# An antibody Fv against an anti-sigma factor antagonist

The target is an anti-sigma factor antagonist from Acidobacteriota. Its site consists of helices and adjoining loops, where hydrophobic and charged side chains lie close together.

Target sequence: MLVEFENQGDVCVLRLHGRFATGRDSSYLRAKTDELKSSGSCKVLADFSQVDYIDSTGIGFLIAIYTSILRNPRGRFVLANLNRRVREVLELTRLANVMPIYPSVESAFEALRETQASKQAS

Starting Fv: VH: EVKLEESGGGLVQAGGSMKLSCVASGFTFENHLMNWVRQSPEKGLEWVAEILSKELGYATHYAESVKGRFSISRDDSRSTVYLQMNNLRAEDTGIYYCTRNEIDDGRLKIYWGQGTSVTVSS VL: DIVLTQSPASLAVSPGQRATISCRPSESLSSDGRSLINWFQQKPGQPPKLLIYAASYLASGVPARFTGSGSGTDFSLNIHPMEEDDIAMYFCQQISRYPFTFGGGTKLEIK

The predicted pose of the binder on its target:
């Protein structure tokens, strides 16, 4: 699994490449979670377009990011471009209840903007 | 090896109370949601309650038939999930299983205990 | 609550043949984009065992002769070829909406 960060405005986009595999990537993914935490990013969008599988290692990585981001009350963590297999795993583990899933990166960006705009309304 | 062992069942009078326990052995008890499922000859399989992981706020959900009477809880330091059952009815009679969902090589696997029998006499 | 109607209640199939079990939810599960139907096998004196999840995905460690299909209000479990080891009760379950519910079960026997 390879994780690359791309900043687009105030959103940190995580480009995910490969598959999450138990016991293979744990120290690497922990280091990447720590890097994201140190960056101070509070809006994170994970792009799953290059991800075919997720297992307990990947679940742990997503949870680590989620808990880190939500320490900021303005924190947002959203997911995009999930295939059906990965999406069903996130639903079966209930992570889909707390990590909104969008069909595309573009729609995820729109949702992040709309939440910001609705806070300014009224 | 993951193993689930239920205990605490037995005979109880209608209107009484009982607390079930399920001890998980093996690694990785945290990050797993836990369920209680019951089975009787008359009603078949019935989902009873769910509790999510610490990272998901220990959120709980209940079947309508037990809401307000049953309470699910967990102690991660003891790798144990509990079901407190109050104001028991004859309809609550059955075998109570605890279950744990796991993602094994990108596929869902569900662990079940052997069950503990609950009999509610009128 | 979503009611799952299984049919038939009992089915006898010769070894080597095909067994088909139906599960029909009282409401469409496809309307929210989620077909979260599980299939379980239960042998006498044992807890249930997961065979199929999310309508069509094979659970870990389950032989490929079990297949799941369907959408909306019509789901099925297919066993081909039928083996003597497949004698059991079979249950469907939906987890698309709380509260989660099970079908009434189908008894599968050797003909």
């Amino acid at each position: 699994m390879l994780v690359e960060f791309e900043n687009q405005g105030d959103v940190c986009v995580l480009r995910l490449h490969g598959r999450f595999a138990t016991g293979r990537d744990s120290s690497y993914l922990r280091a990447k979670t720590d890097e994201l935490k140190s960056s101070g990013s509070c809006k994170v969008l994970a792009d799953f377009s290059q991800v075919d599988y997720i297992d307990s290692t990947g679940i742990g990585f997503l949870i680590a990011i989620y808990t880190s981001i939500l320490r900021n009350p303005r924190g947002r963590f959203v997911l995009a471009n999930l295939n059906r297999r990965v999406r069903e795993v996130l639903e079966l583990t209930r992570l889909a209840n707390v990590m909104p899933i969008y069909p595309s990166v573009e729609s995820a960006f729109e949702a992040l903007r709309e939440t910001q705009a609705s806070k300014q309304a009224s | 090896e993951v193993k689930l062992e239920e205990s605490g069942g037995g005979l109880v009078q209608a209107g009484g109370s009982m607390k079930l326990s399920c001890v998980a052995s093996g690694f990785t008890f945290e990050n797993h949601l836990m369920n209680w499922v019951r089975q009787s000859p008359e009603k078949g399989l019935e989902w009873v309650a769910e509790i999510l992981s610490k990272e998901l706020g220990y959120a709980t959900h209940y079947a309508e038939s037990v809401k307000g009477r049953f309470s699910i809880s967990r102690d991660d330091s003891r790798s144990t999930v509990y079901l407190q059952m109050n104001n028991l009815r004859a309809e609550d009679t059955g075998i109570y299983y605890c279950t744990r969902n796991e993602i094994d090589d990108g596929r869902l696997k569900i662990y079940w205990g052997q069950g503990t029998s609950v009999t509610v006499s009128s | 609550d979503i009611v799952l109607t299984q049919s038939p209640a009992s089915l006898a199939v010769s070894p080597g043949q095909r067994a088909t079990i139906s599960c029909r939810p009282s409401e469409s599960l496809s309307s929210d984009g989620r077909s979260l139907i599980n299939w379980f096998q239960q042998k006498p004196g044992q807890p249930p065992k997961l065979l199929i999840y999310a309508a069509s995905y094979l659970a870990s460690g389950v032989p490929a002769r079990f297949t799941g299909s369907g959408s909306g209000t019509d789901f099925s479990l297919n066993i081909h070829p039928m083996e003597e080891d497949d004698i059991a009760m079979y249950f469907c379950q939906q987890i698309s909406r709380y509260p989660f519910t099970f079908g009434g079960g189908t008894k599968l026997e050797i003909k």

All structures and outcomes here come from a predictive model, and real binding may differ. Numbering is sequential along each chain, with no antibody scheme. Binder residues carry VH or VL, and bare residue names belong to the target. Each step edits the template, the best design so far.

## The surroundings of R94 and R84

Step 1 makes VH L52->V / VH D105->I / VL S56->K, and the variant is predicted to bind much more weakly. In the template, VH L52 rests against R94, VL S56 hydrogen-bonds to R84, and VH D105 grazes R19. The variant cannot be placed reliably on the target. Shortening the leucine or bringing a lysine near R84 could each be costly.

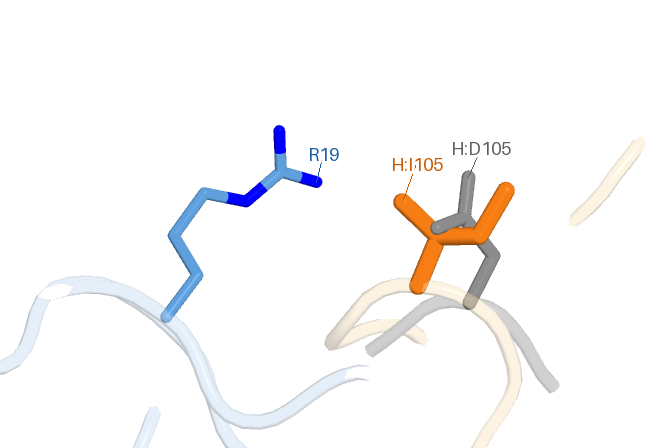
VH D105->I is shown near R19, with the old side chain gray, the new one orange and the target blue. Dashes in these pictures mark polar contacts in a single prediction; the text goes by what most predictions agree on, which may be fewer bonds.

With VL Y57->F / VL Y98->K, step 2 is predicted to bind far more weakly. VL Y57 lies against R84 and R85 and hydrogen-bonds to the R85 backbone, while VL Y98 hydrogen-bonds to R94. No dependable complex emerges. Phenylalanine lacks the hydroxyl and lysine may repel R94, but these effects cannot be separated.

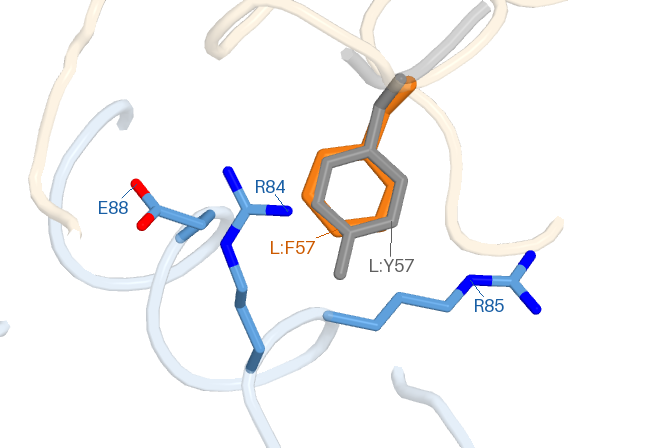
VL Y57->F is shown with R84, R85 and E88.

Step 3, VH L33->Y / VL L36->I, is expected to bind much more weakly. VH L33 sits against T93 and R94, whereas VL L36 only brushes E88 and E91. The new contacts are uncertain, though a tyrosine ring may be too large for the space beside T93.

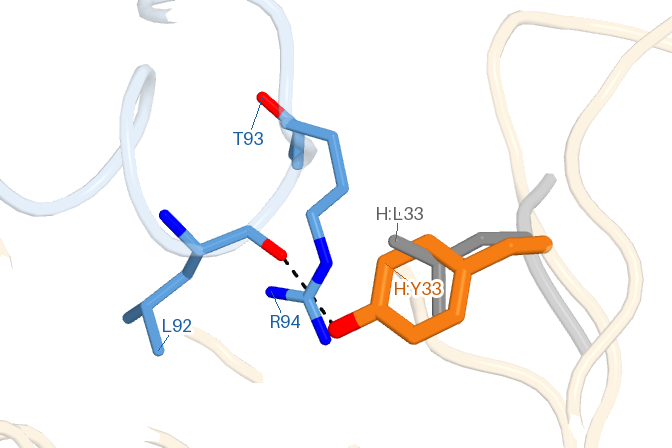
VH L33->Y appears beside L92, T93 and R94.

Step 4 makes VL Y57->R / VL F100->N, and the variant is predicted to bind more tightly. VL R57 trades the tyrosine's contacts with R84 and R85 for a salt bridge to E88. VL N100 hydrogen-bonds to R94, where phenylalanine offered only packing. R94 also gains a bond from the VL I95 backbone and contact with VL Y98, while VL L36 settles against E91. Some contacts go, including VH L56 with R94 and the VL A54 backbone bond to R84. Better polar partners for E88 and R94 plausibly outweigh these losses, though neither edit is tested alone. Both enter the template.

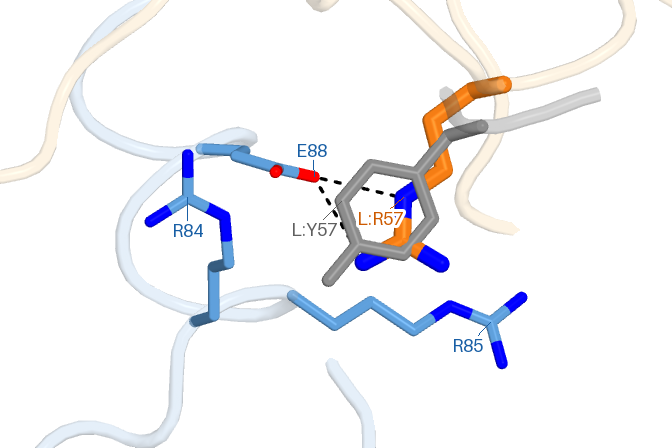
VL Y57->R is drawn with R84, R85 and E88.

After VH E55->Q / VH G57->F / VL R57->Y in step 5, the Fv is predicted to bind far more weakly. VH Q55 keeps the contacts with I63 and T67, and VH F57 reaches L70, where glycine had no steady partner. VL Y57 recovers its contact with R84 and its bond to the R85 backbone but gives up the E88 salt bridge. That bridge may be worth more than the added contacts, although the VH edits could also be responsible.

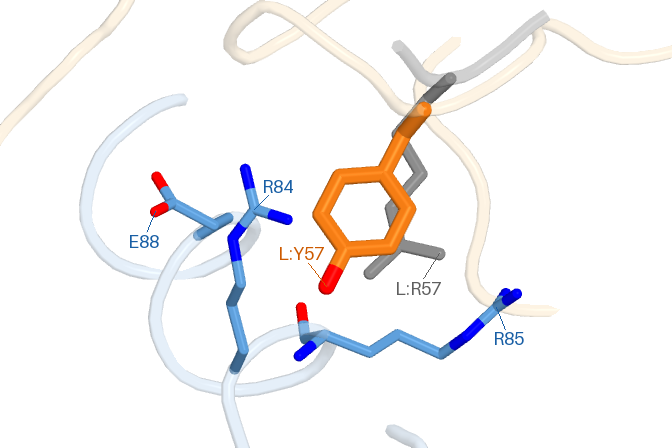
VL R57->Y is drawn with R84, R85 and E88.

## CDR-H3 and the partners of R94

Step 6, VH G106->R / VH L108->S, is predicted to bind much more weakly. The backbone bond from VH G106 to Y53 gives way to an arginine hydrogen bond with T22, and serine loses the leucine's hold on L92. VH D104 and VH D105 find new contacts, but VH I103 leaves I59, V89 and T93. The loop seems to exchange hydrophobic burial for less useful, largely polar contacts.

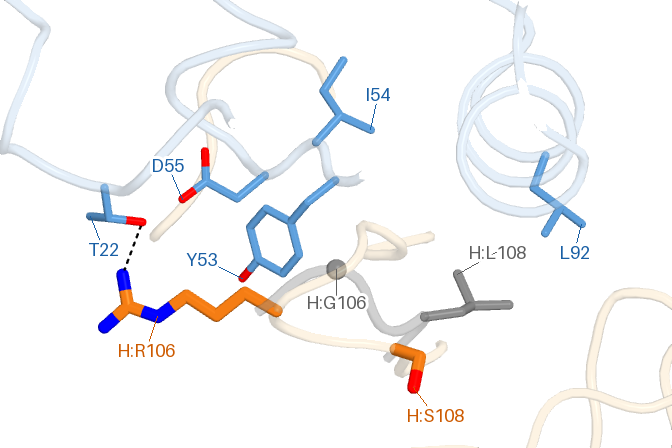
VH G106->R / VH L108->S is shown with T22, Y53, D55 and L92.

Step 7 introduces VH D105->S / VL R57->K / VL N100->R and is expected to bind far more weakly. The original residues bond to Y53, E88 and R94, respectively, and the variant has no trustworthy placement. Lysine could in principle still pair with E88, so a bulky positive residue beside R94 is the more obvious suspect, though unproven.

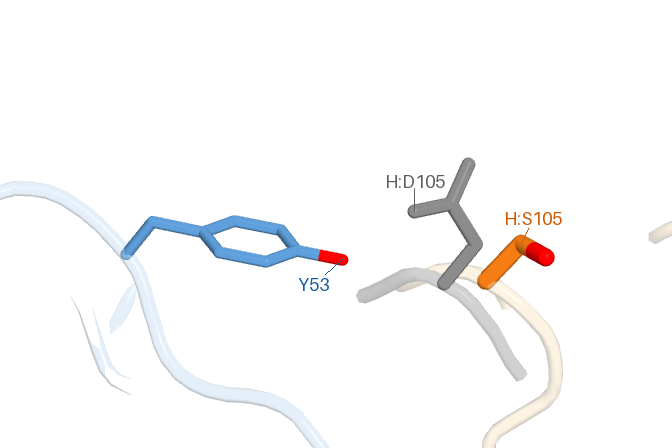
VH D105->S appears next to Y53.

In step 8, VL L36->I / VL Y98->F / VL N100->S yields an Fv predicted to bind much more weakly. In the template, VL L36 touches E91, VL Y98 hydrogen-bonds to R94 and N97, and VL N100 bonds to R94. The new arrangement is unresolved, but removing a hydroxyl and an amide together may undo the network around R94.

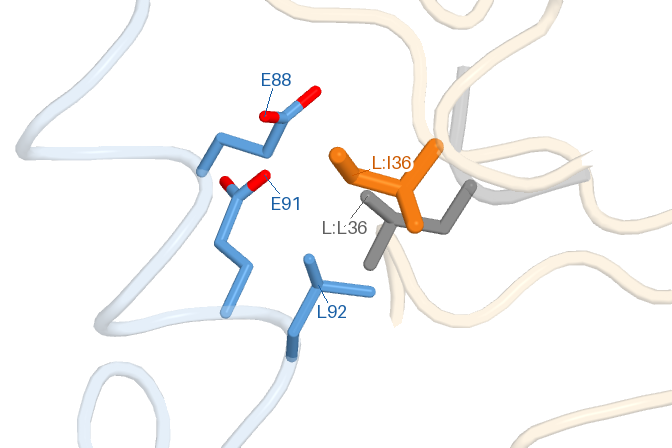
VL L36->I is shown with E88, E91 and L92.

Step 9 makes the single edit VH E50->Y and is predicted to bind far more weakly. The glutamate forms a salt bridge with R94, and with tyrosine there the model finds no convincing complex. This position probably needs the negative charge, the smaller size, or both.

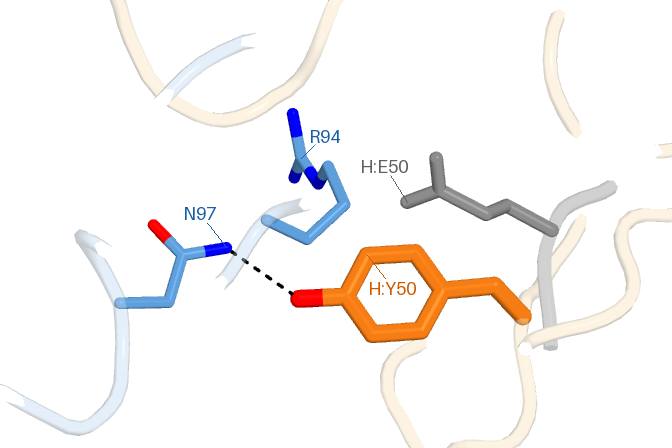
VH E50->Y is drawn beside R94 and N97.

## CDR-L1 and the helix around E91

With VH F29->Y / VL D32->Y / VL R34->G, step 10 is predicted to bind more tightly. VH Y29 just reaches S56, where phenylalanine had no lasting contact, and VL position 32 shifts its faint contact from R87 to E91. Glycine gives up the VL R34 salt bridge to E91. Elsewhere, VL L36 gains L92 and VH D105 loses a hydrogen bond to Y53. These contacts do not readily explain the gain. All three edits join the template.

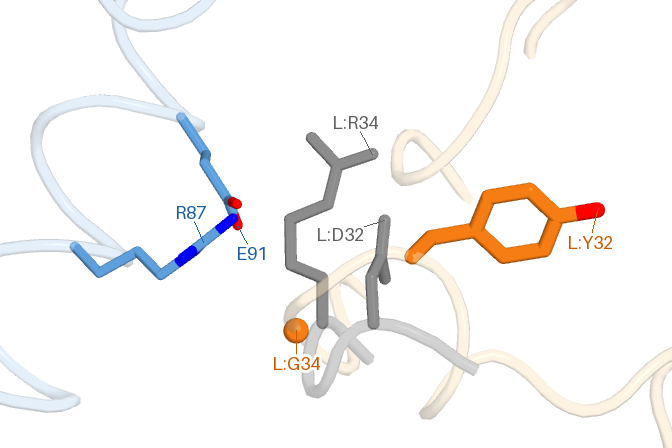
VL D32->Y / VL R34->G is shown with R87 and E91.

Step 11, VH L33->N / VL L36->Q, is expected to bind much more weakly. VH L33 covers T93 and R94, and VL L36 covers E91 and L92. Their replacements instead hydrogen-bond to the T93 backbone and to E91, respectively. Amides must shed water to enter an interface, and these bonds may not repay both that cost and the lost packing.

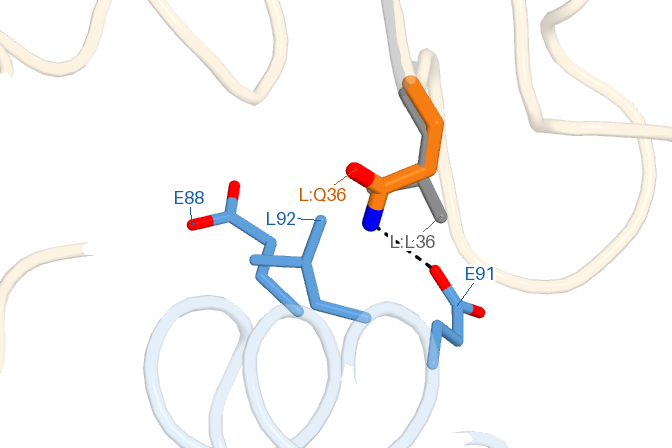
VL L36->Q appears with E88, E91 and L92.

Step 12 makes VL G34->R, and the variant is predicted to bind more tightly. Where glycine only skimmed E91, arginine restores the salt bridge and lies along E91 and R87, despite sharing the charge of R87. VL Y32 now rests on N83 and R84 and hydrogen-bonds to the R84 backbone. This suggests that step 10 gained from one or both tyrosines, in spite of its glycine. VL R34 returns to the template.

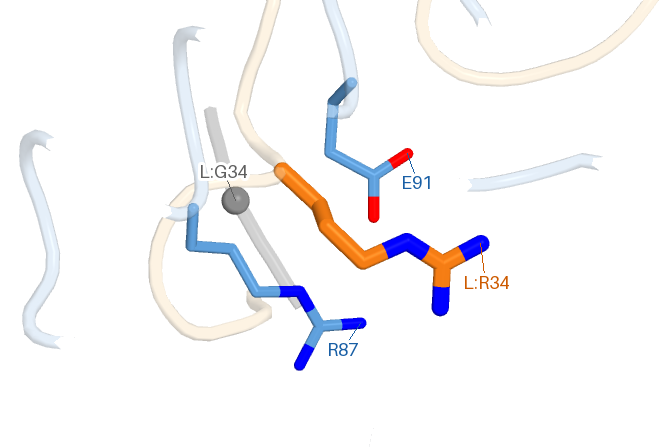
VL G34->R is drawn with R87 and E91.

After VL L36->T in step 13, the Fv is predicted to bind far more weakly. Threonine keeps neither of the leucine's contacts with E91 and L92. The effect spreads: VL Y32 leaves N83, and the VH D105 and VH G106 backbones release Y53. Leucine's nonpolar reach appears to help seat the whole Fv.

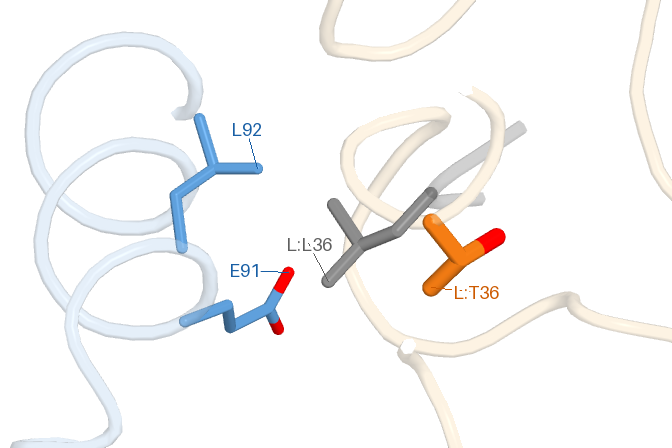
VL L36->T is shown beside E91 and L92.

## The Y53 loop and the charged rim

Step 14 introduces VH G106->D / VL R57->V / VL Y98->F and is predicted to bind much more weakly. The template uses these positions for a backbone bond to Y53, the E88 salt bridge and a hydrogen bond to R94. No reliable structure results. Valine and phenylalanine lack the groups for the latter two interactions, and aspartate may strain a turn suited to glycine.

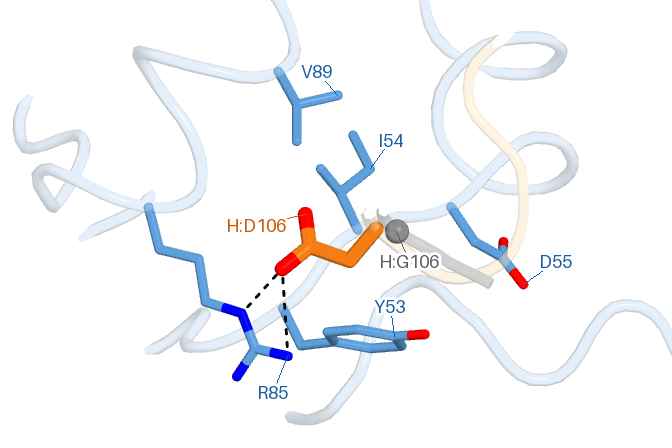
VH G106->D appears with Y53, I54, D55, R85 and V89.

Step 15, VH I103->R / VH G106->S / VL G33->H, is expected to bind far more weakly. VH I103 nestles among I59, V89, L92 and T93, VH G106 bonds to Y53, and VL G33 skirts the charged rim. The variant's position is uncertain. A charge in the largely hydrophobic patch is a likely cost, though either glycine replacement may contribute.

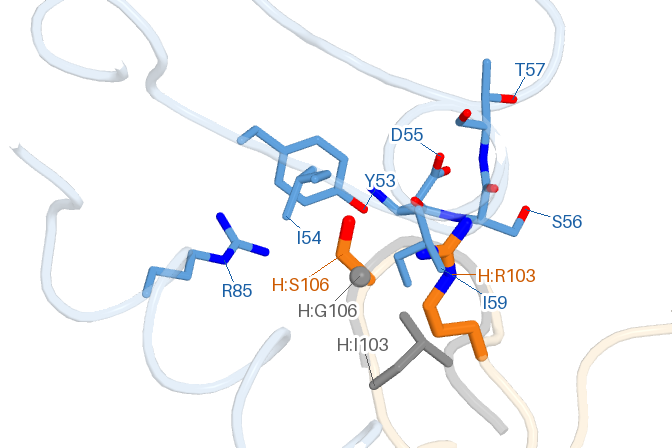
VH I103->R / VH G106->S is laid onto the template's pose, near Y53, D55, S56 and I59.

With VH D105->N / VL Y32->N / VL G33->K, step 16 is predicted to bind more weakly. VH N105 keeps the backbone bond to Y53 and removes a negative charge close to D55. VL N32 touches R87 but gives up the tyrosine's contacts with N83 and R84, and VL K33 finds no steady partner. Losing the ring may outweigh any relief of repulsion.

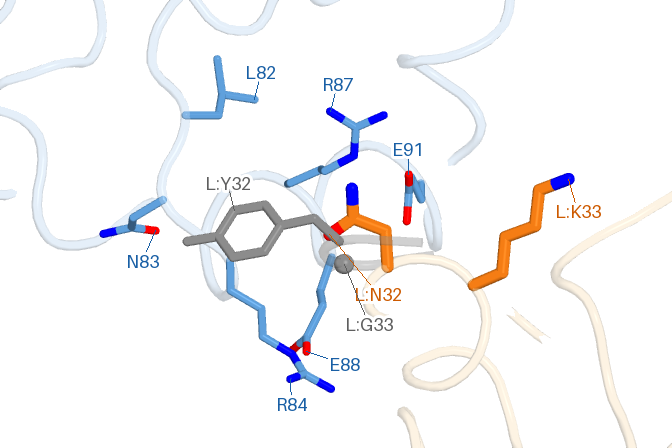
VL Y32->N / VL G33->K is shown with N83, R84, R87 and E91.

## The whole interface

The best design is the template from step 12, carrying VH F29->Y / VL D32->Y / VL Y57->R / VL F100->N. It is predicted to bind much more tightly than the starting Fv, and its interface is modelled with confidence.

Final Fv: VH: EVKLEESGGGLVQAGGSMKLSCVASGFTYENHLMNWVRQSPEKGLEWVAEILSKELGYATHYAESVKGRFSISRDDSRSTVYLQMNNLRAEDTGIYYCTRNEIDDGRLKIYWGQGTSVTVSS VL: DIVLTQSPASLAVSPGQRATISCRPSESLSSYGRSLINWFQQKPGQPPKLLIYAASRLASGVPARFTGSGSGTDFSLNIHPMEEDDIAMYFCQQISRYPNTFGGGTKLEIK

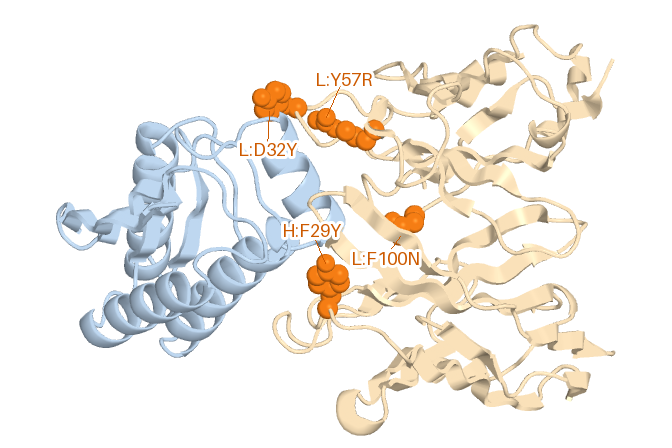
The final complex shows the target in pale blue and the binder in pale orange, with side chains that differ from the start as orange spheres.

The predictions favor a hydrophobic center: VH I103 among I59, V89, L92 and T93, with leucines at VH 33, VH 108 and VL 36 along the stretch from E91 to R94. Around R94 they favor the acid VH E50 and the neutral hydrogen-bonding groups of VL Y98 and VL N100. At the rim, arginines at VL 34 and VL 57 pair with E91 and E88, VL Y32 lies against N83 and R84, and the VH G106 backbone meets Y53. Single edits support VH E50, VL R34 and VL L36, while the other preferences are inferred from combined edits.

The predictions argue against shortening the central hydrophobic residues or making them polar, adding bulk or positive charge beside R94, and replacing VH G106. Across these steps, a new hydrogen bond does not appear to make up for lost packing on L92 and T93.